Q: The target is a carboxymuconolactone decarboxylase family protein: MAPNEQAQKNHDELFPNHVSTVAVTDPELIEIFDNFAFDELLRTTKLDIRTRLMVQLAAIIACQAVREYRAMLGAALNVGVTPIEAKEILYHAVPYVGIARAYDFIQATNEVMMERGIEIPLPA

The starting antibody Fv, numbered sequentially along each chain, is: VH: QVQLVQSGAEVKKPGASVKVSCKASGYTSTQSSIHWVRQAPGQGLEWMGYIYISFGITKYNEKFKGKATMTSDTSASTAYMELSSLRSDDTAVYYCARNAPDGIAFGYWGQGTTVTVSS VL: DIVMTQSPSTLSASVGDRVTITCKASQSVFRNLAWYQQKPGKAPKLLISDATTLQSGVPSRFSGSGSGTEFTLTISSLQPDDFATYFCQQYFNLPRTFGQGTKLEIK

Predicted structure:
Amino acid sequence: MAPNEQAQKNHDELFPNHVSTVAVTDPELIEIFDNFAFDELLRTTKLDIRTRLMVQLAAIIACQAVREYRAMLGAALNVGVTPIEAKEILYHAVPYVGIARAYDFIQATNEVMMERGIEIPLPA
Amino acid sequence: QVQLVQSGAEVKKPGASVKVSCKASGYTSTQSSIHWVRQAPGQGLEWMGYIYISFGITKYNEKFKGKATMTSDTSASTAYMELSSLRSDDTAVYYCARNAPDGIAFGYWGQGTTVTVSS
Amino acid sequence: DIVMTQSPSTLSASVGDRVTITCKASQSVFRNLAWYQQKPGKAPKLLISDATTLQSGVPSRFSGSGSGTEFTLTISSLQPDDFATYFCQQYFNLPRTFGQGTKLEIK
Repeated sequence: MAPNEQAQKNHDELFPNHVSTVAVTDPELIEIFDNFAFDELLRTTKLDIRTRLMVQLAAIIACQAVREYRAMLGAALNVGVTPIEAKEILYHAVPYVGIARAYDFIQATNEVMMERGIEIPLPA
Repeated sequence: QVQLVQSGAEVKKPGASVKVSCKASGYTSTQSSIHWVRQAPGQGLEWMGYIYISFGITKYNEKFKGKATMTSDTSASTAYMELSSLRSDDTAVYYCARNAPDGIAFGYWGQGTTVTVSS
Repeated sequence: DIVMTQSPSTLSASVGDRVTITCKASQSVFRNLAWYQQKPGKAPKLLISDATTLQSGVPSRFSGSGSGTEFTLTISSLQPDDFATYFCQQYFNLPRTFGQGTKLEIK
């Protein structure tokens, strides 16, 4: 059981090196989700890919999903979200999630950037 | 203005070592990730790794592990790269580089340090 | 390692010509692609980042295009100052890798 061809293409474009154990253990769920998230939802979107990923980063921070945040931040950098923009997305979430909940995301952001040799930005 | 100023040319014999410096200046220079790139005579460019000056955190291209050792001095805003057990094929120009403002590509480059290894 | 392959290796052209240089990646690097100009005895100079973004101070005759695995650098009207070697570079993965270079010779 696998997502349709367009969903796989769109997913792999953002996550080219992703290996998912969930796709092996829960294939029906992943098929349904990927067909929706990476095909059906994208067919009608007016947001360009860069703006879409910026919105999704904020949502993931609000959901406190730090594991998914690491993958999505990598994808965001790939599609042209800048290091300063990534930091500012996180900073603007802080009033709504609180500093205590933001700490793990500060660390994850810095780690993702350092893994790529990206200078850790100091937003102006 | 952001600048990267490297140490002068070196001539060494095989088996020796050399330590090249790269002084970063300008706003936020101590927060820099300094990358090292080599260019052998008549050849292309080859990424060797990086160091964060303030943290001393490094990442090496696997090809240069054991050959290159990167260190930093935060108070001097300077990155160093030491090449050990020099061979004639280590002859190259060695550049340091830094990300462009709010970018990932290398927007700032040192002038290069020529290291010549000959008997 | 992501292999970056440039073509042609050497390009001869006249002042005023439109020239293109191609860079192909062995896997998708998205828009994580830079173009550098290097003159003899000098450090590389960043011309274009993110595949298409012209750097400050770079003449508008330079432009970049492409995404994924295939990229081009275009000089719309070649000037004498454009004699140099041009390199593409991916920064999607470590190690960061460069193309082998394209030497642009002015007739």

A: All structures and binding outcomes here are computed predictions, not measurements.

Q: Is binding to the target preserved in the heavy S33M variant?

A: No, predicted binding is reduced. Heavy S33, in CDR-H1, hydrogen-bonds to the backbone of target G117. The methionine variant cannot be placed reliably, so the cause is uncertain, but it loses the hydroxyl and adds bulk close to the target's main chain.

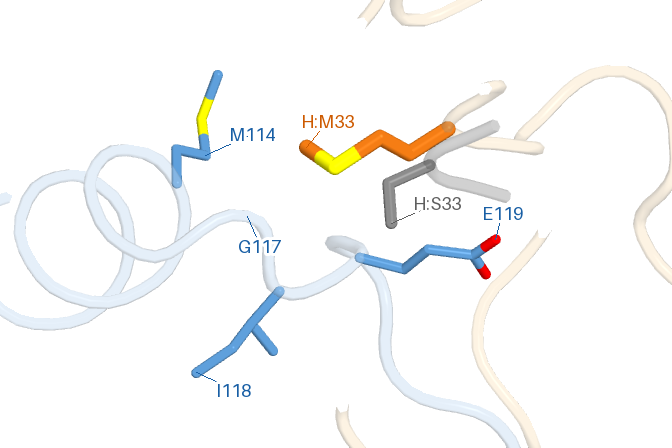
Heavy S33M is shown near target M114, G117, I118 and E119, with the old side chain gray, the new one orange and the target's residues blue. Dashes in these pictures mark polar contacts in a single prediction; the discussion ignores those that don't recur across predictions.

Q: Say whether heavy S33E with heavy N99K hurts or helps binding.

A: The pair is predicted to hurt. It puts long, charged side chains in place of that serine and of heavy N99, which rests against target E119 from CDR-H3. Lysine might seem a natural partner for glutamate, but no dependable structure emerges, and neither mutation can be blamed alone.

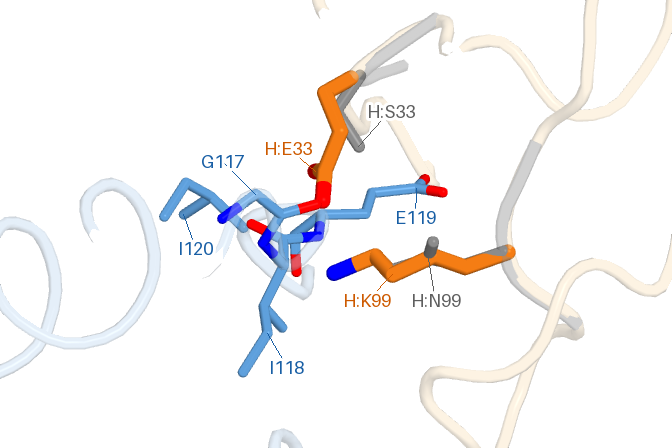
Heavy S33E and N99K are laid onto the parent's pose beside target G117, I118, E119 and I120.

Q: Does heavy I104W reduce binding?

A: Yes, it reduces predicted binding. Heavy I104, in CDR-H3, makes a hydrophobic contact with target I118. Tryptophan may be too large for that space, though its position is unresolved.

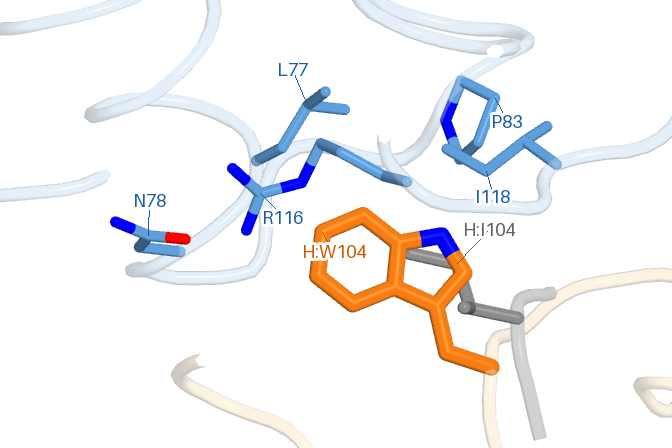
Heavy I104W is shown with target L77, N78, P83, R116 and I118.

Q: Is binding preserved with light L94W?

A: No, it is expected to fall. Light L94, in CDR-L3, lies against target E115 and R116. The variant gives no trustworthy arrangement, but a rigid indole plausibly fits there less easily than leucine.

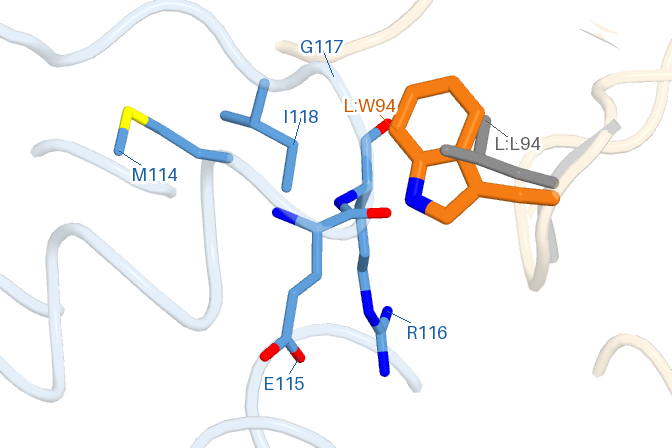
Light L94W is overlaid on the parent's pose near target E115, R116 and G117.

Q: Does heavy Y50I hurt or help?

A: It helps predicted binding, and this variant becomes the parent. Heavy Y50, in CDR-H2, hydrogen-bonds to the backbone of target M114 and touches G117; isoleucine keeps only the G117 contact.

Elsewhere, heavy S33 and N99 gain hydrogen bonds to target E119, and heavy F55 meets target I120. Heavy Q31 leaves target L122, while heavy H35 and D102 lose hydrogen bonds to target G117 and T82, respectively. The smaller side chain may let the target loop settle differently.

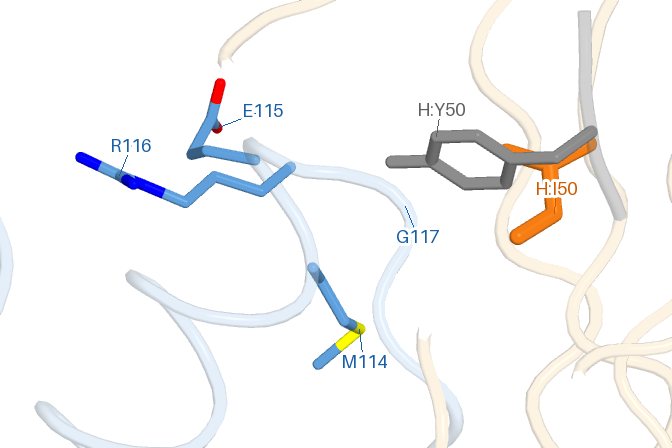
Heavy Y50I is shown beside target M114, E115, R116 and G117.

Q: Does heavy P101K reduce binding?

A: No, predicted binding holds, and the parent stays. Proline and lysine at this CDR-H3 position both merely graze target P123, which suggests the added charge has little to engage.

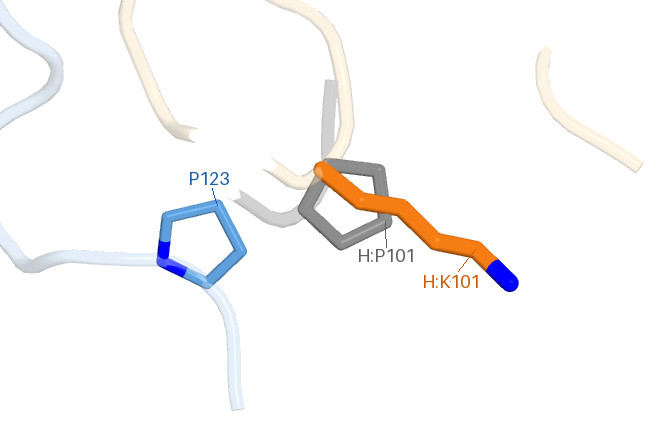
Heavy P101K is shown near target P123.

Q: Is binding preserved when heavy N99V accompanies light R96K?

A: No, modelled binding is reduced. In the parent, heavy N99 hydrogen-bonds to target E119, and light R96, in CDR-L3, to the backbone of target R116 and G117. Valine's side chain cannot hydrogen-bond, and lysine lacks arginine's broad array of donors. Either loss could matter, but the variant's geometry is uncertain.

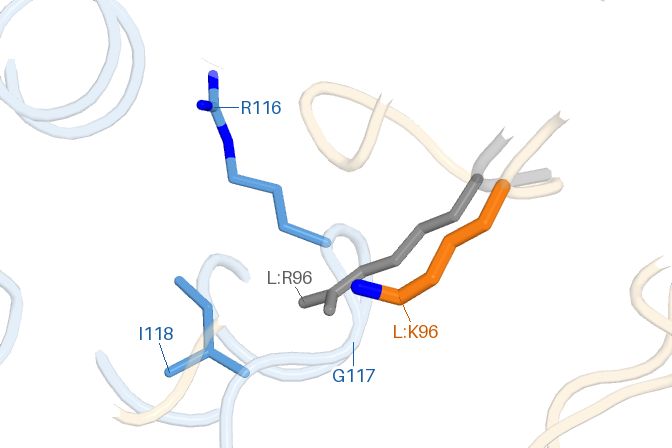
Light R96K is shown with target R116, G117 and I118.

Q: Say whether heavy S33F hurts or helps.

A: It hurts badly in the prediction. The serine's hydrogen bond to target E119 is impossible for phenylalanine, and no reliable placement results. With methionine and the glutamate-containing pair also faring worse, this position probably needs a small side chain.

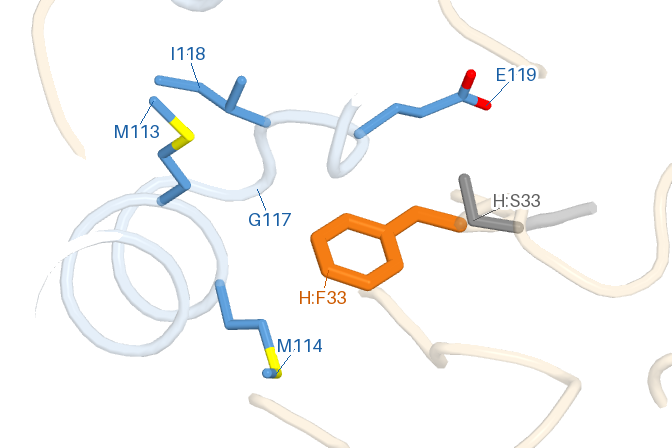
Heavy S33F is shown among target M113, M114, G117, I118 and E119.

Q: Does heavy I57L weaken binding?

A: No, computed binding is about the same, so the parent keeps isoleucine. Both isomers contact target M114 from CDR-H2, and heavy K59 also reaches that methionine in the variant. Either hydrophobic shape seems to serve.

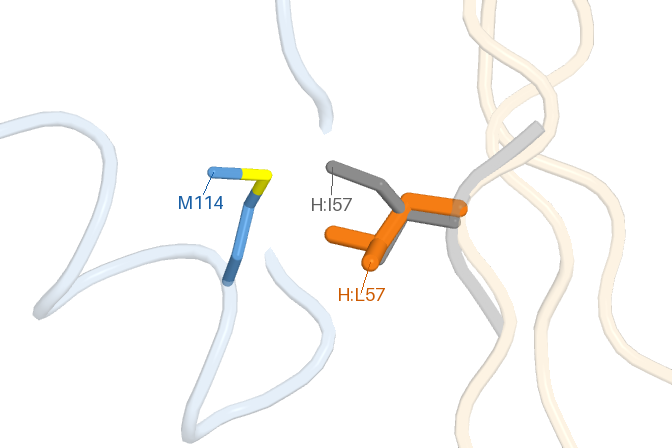
Heavy I57L is shown beside target M114.

Q: Is binding preserved in the light Q27T variant?

A: Yes, it is predicted to be essentially preserved, and the parent is unchanged. The glutamine, in CDR-L1, only brushes target N17, and threonine makes no lasting contact, so little appears to be at stake.

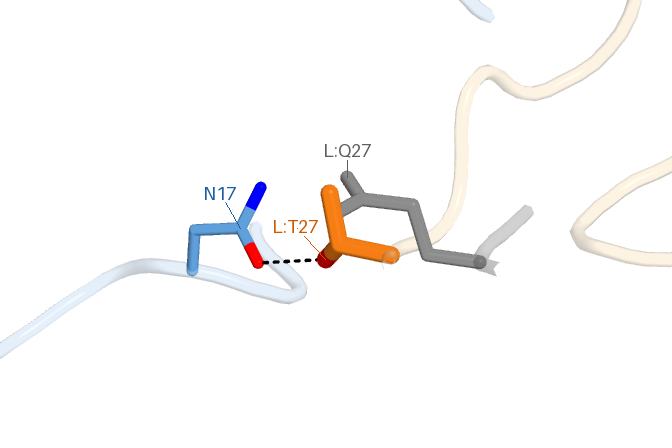
Light Q27T is shown near target N17.

Q: Does heavy I50T with heavy R98N hurt or help?

A: It hurts predicted binding greatly. In the parent, heavy I50 sits against target G117, and heavy R98, in CDR-H3, forms a salt bridge with target E119. The mutations make the first position more polar and the second neutral. Losing the charge pair is a plausible cause, but this trial neither separates the two nor yields a credible structure.

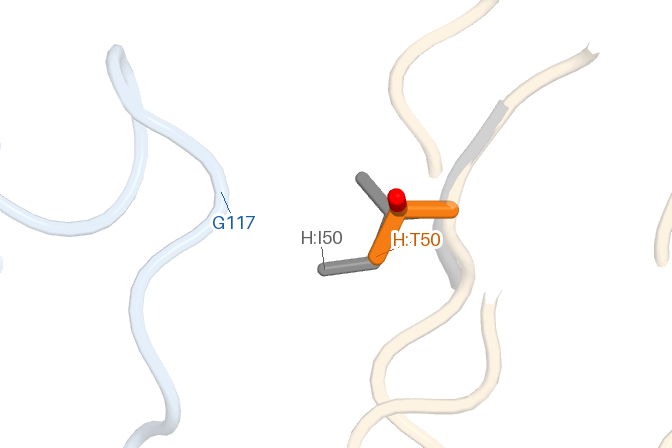
Heavy I50T is superimposed on the parent's pose beside target G117.

Q: Does heavy Q31H with light R96W reduce binding?

A: Yes, modelled binding drops. Histidine keeps the contact that heavy Q31, in CDR-H1, makes with target P121. Tryptophan lies against target R116 and G117 without arginine's hydrogen bonds to their backbone, and heavy S33 and N99 lose their bonds to target E119. That points toward light R96W, although it is not tested alone.

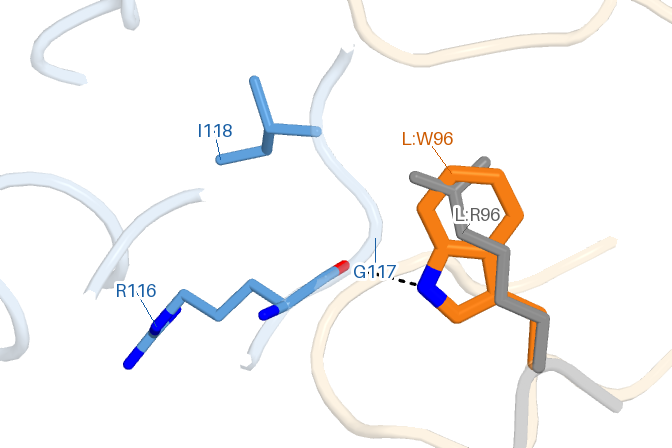
Light R96W is shown with target R116, G117 and I118.

Q: Is binding preserved with light N32L?

A: It is predicted to be preserved and improved, making this the new parent. The asparagine, in CDR-L1, only skims target L77 and N78; leucine does likewise and also grazes target R116.

Heavy H35 regains its hydrogen bond to the target G117 backbone, while heavy K59 and I104 pick up contacts with target M114 and I118, respectively. Heavy N99 and G103 lose hydrogen bonds with target E119, and light F30 leaves target V79. Leucine may suit the nonpolar target L77, but these mixed changes do not clearly explain the gain.

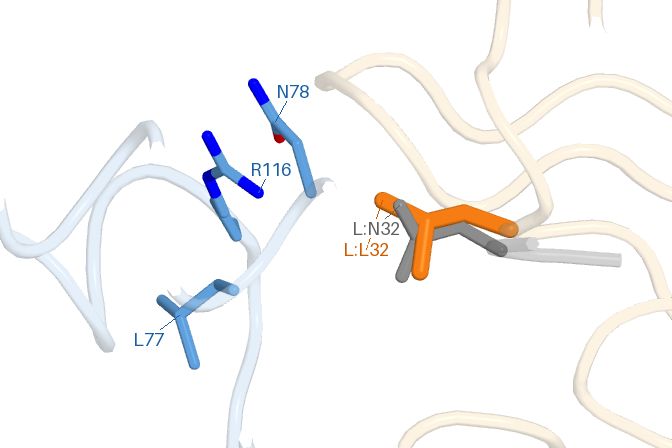
Light N32L is shown near target L77, N78 and R116.

Q: Say whether heavy Q31F with light F30V hurts or helps.

A: The pair helps computed binding, and both mutations enter the parent. Heavy Q31 touches target P121, whereas phenylalanine there finds no consistent partner. In CDR-L1, light V30 keeps the old ring's contacts with target P16 and N78 but gives up E13.

Light Q27 and S28 now rest on target N17 and P16, respectively, and heavy D102 gains a hydrogen bond to the target I84 backbone. The smaller valine may let CDR-L1 approach more closely, but the credit belongs to the pair.

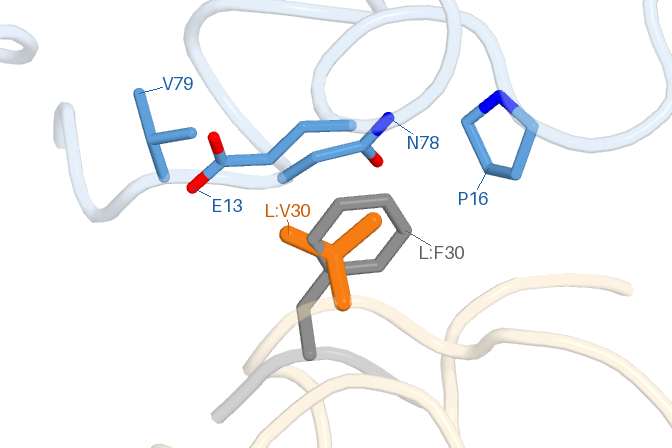
Light F30V is shown with target E13, P16, N78 and V79.

Q: Does light Y91W reduce binding?

A: Yes, predicted binding falls sharply, so the parent stands. Neither residue at this CDR-L3 position steadily touches the target. Yet heavy H35 loses its hydrogen bond and packing with target G117, and heavy D102 its bond to target T82, while light R96 gains packing against target G117. The larger ring may act indirectly by displacing neighboring loops.

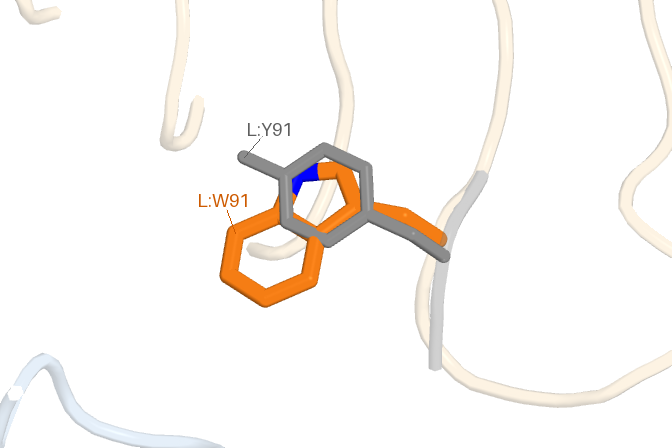
Light Y91W is shown with no target residue close enough to draw.

Q: Which design ranks best overall?

A: The one carrying heavy Q31F and Y50I with light F30V and N32L. Its predicted binding is far better than the start's, with moderate confidence in the modelled interface.

Its sequence is: VH: QVQLVQSGAEVKKPGASVKVSCKASGYTSTFSSIHWVRQAPGQGLEWMGIIYISFGITKYNEKFKGKATMTSDTSASTAYMELSSLRSDDTAVYYCARNAPDGIAFGYWGQGTTVTVSS VL: DIVMTQSPSTLSASVGDRVTITCKASQSVVRLLAWYQQKPGKAPKLLISDATTLQSGVPSRFSGSGSGTEFTLTISSLQPDDFATYFCQQYFNLPRTFGQGTKLEIK

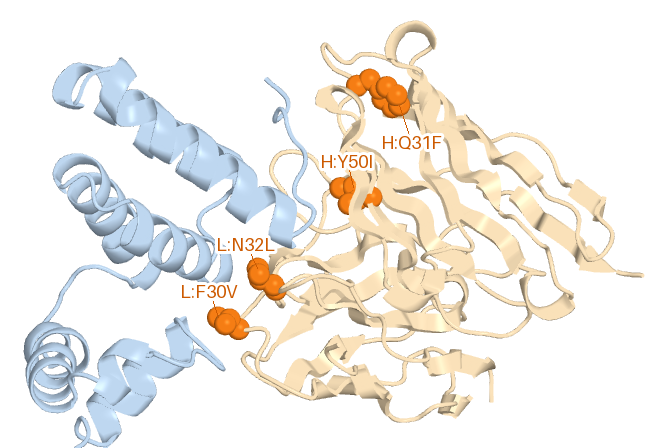
The whole final complex is shown with the target pale blue, the binder pale orange and the side chains that differ from the start as orange spheres.

Q: What does this target want from a binder?

A: The predictions favor a polar grip on target R116 through E119. Light R96 and heavy H35 and Y52 hydrogen-bond to that backbone, and heavy R98 supplies a positive charge for target E119. Around them, aromatic and aliphatic side chains at heavy I50, Y52, F55, I57 and I104 and light L94 cover the target from M114 to I120. Heavy D102 adds hydrogen bonds at target T82 and I84, while hydrophobic light V30, L32 and F92 cover target P16, L77 and N78.

They also favor isoleucine over tyrosine at heavy 50, leucine at light 32 and, alongside heavy Q31F, valine at light 30. They argue against enlarging heavy S33, placing tryptophan at heavy 104, light 91 or light 94 and, on the evidence of paired mutations only, replacing heavy R98, heavy N99 or light R96.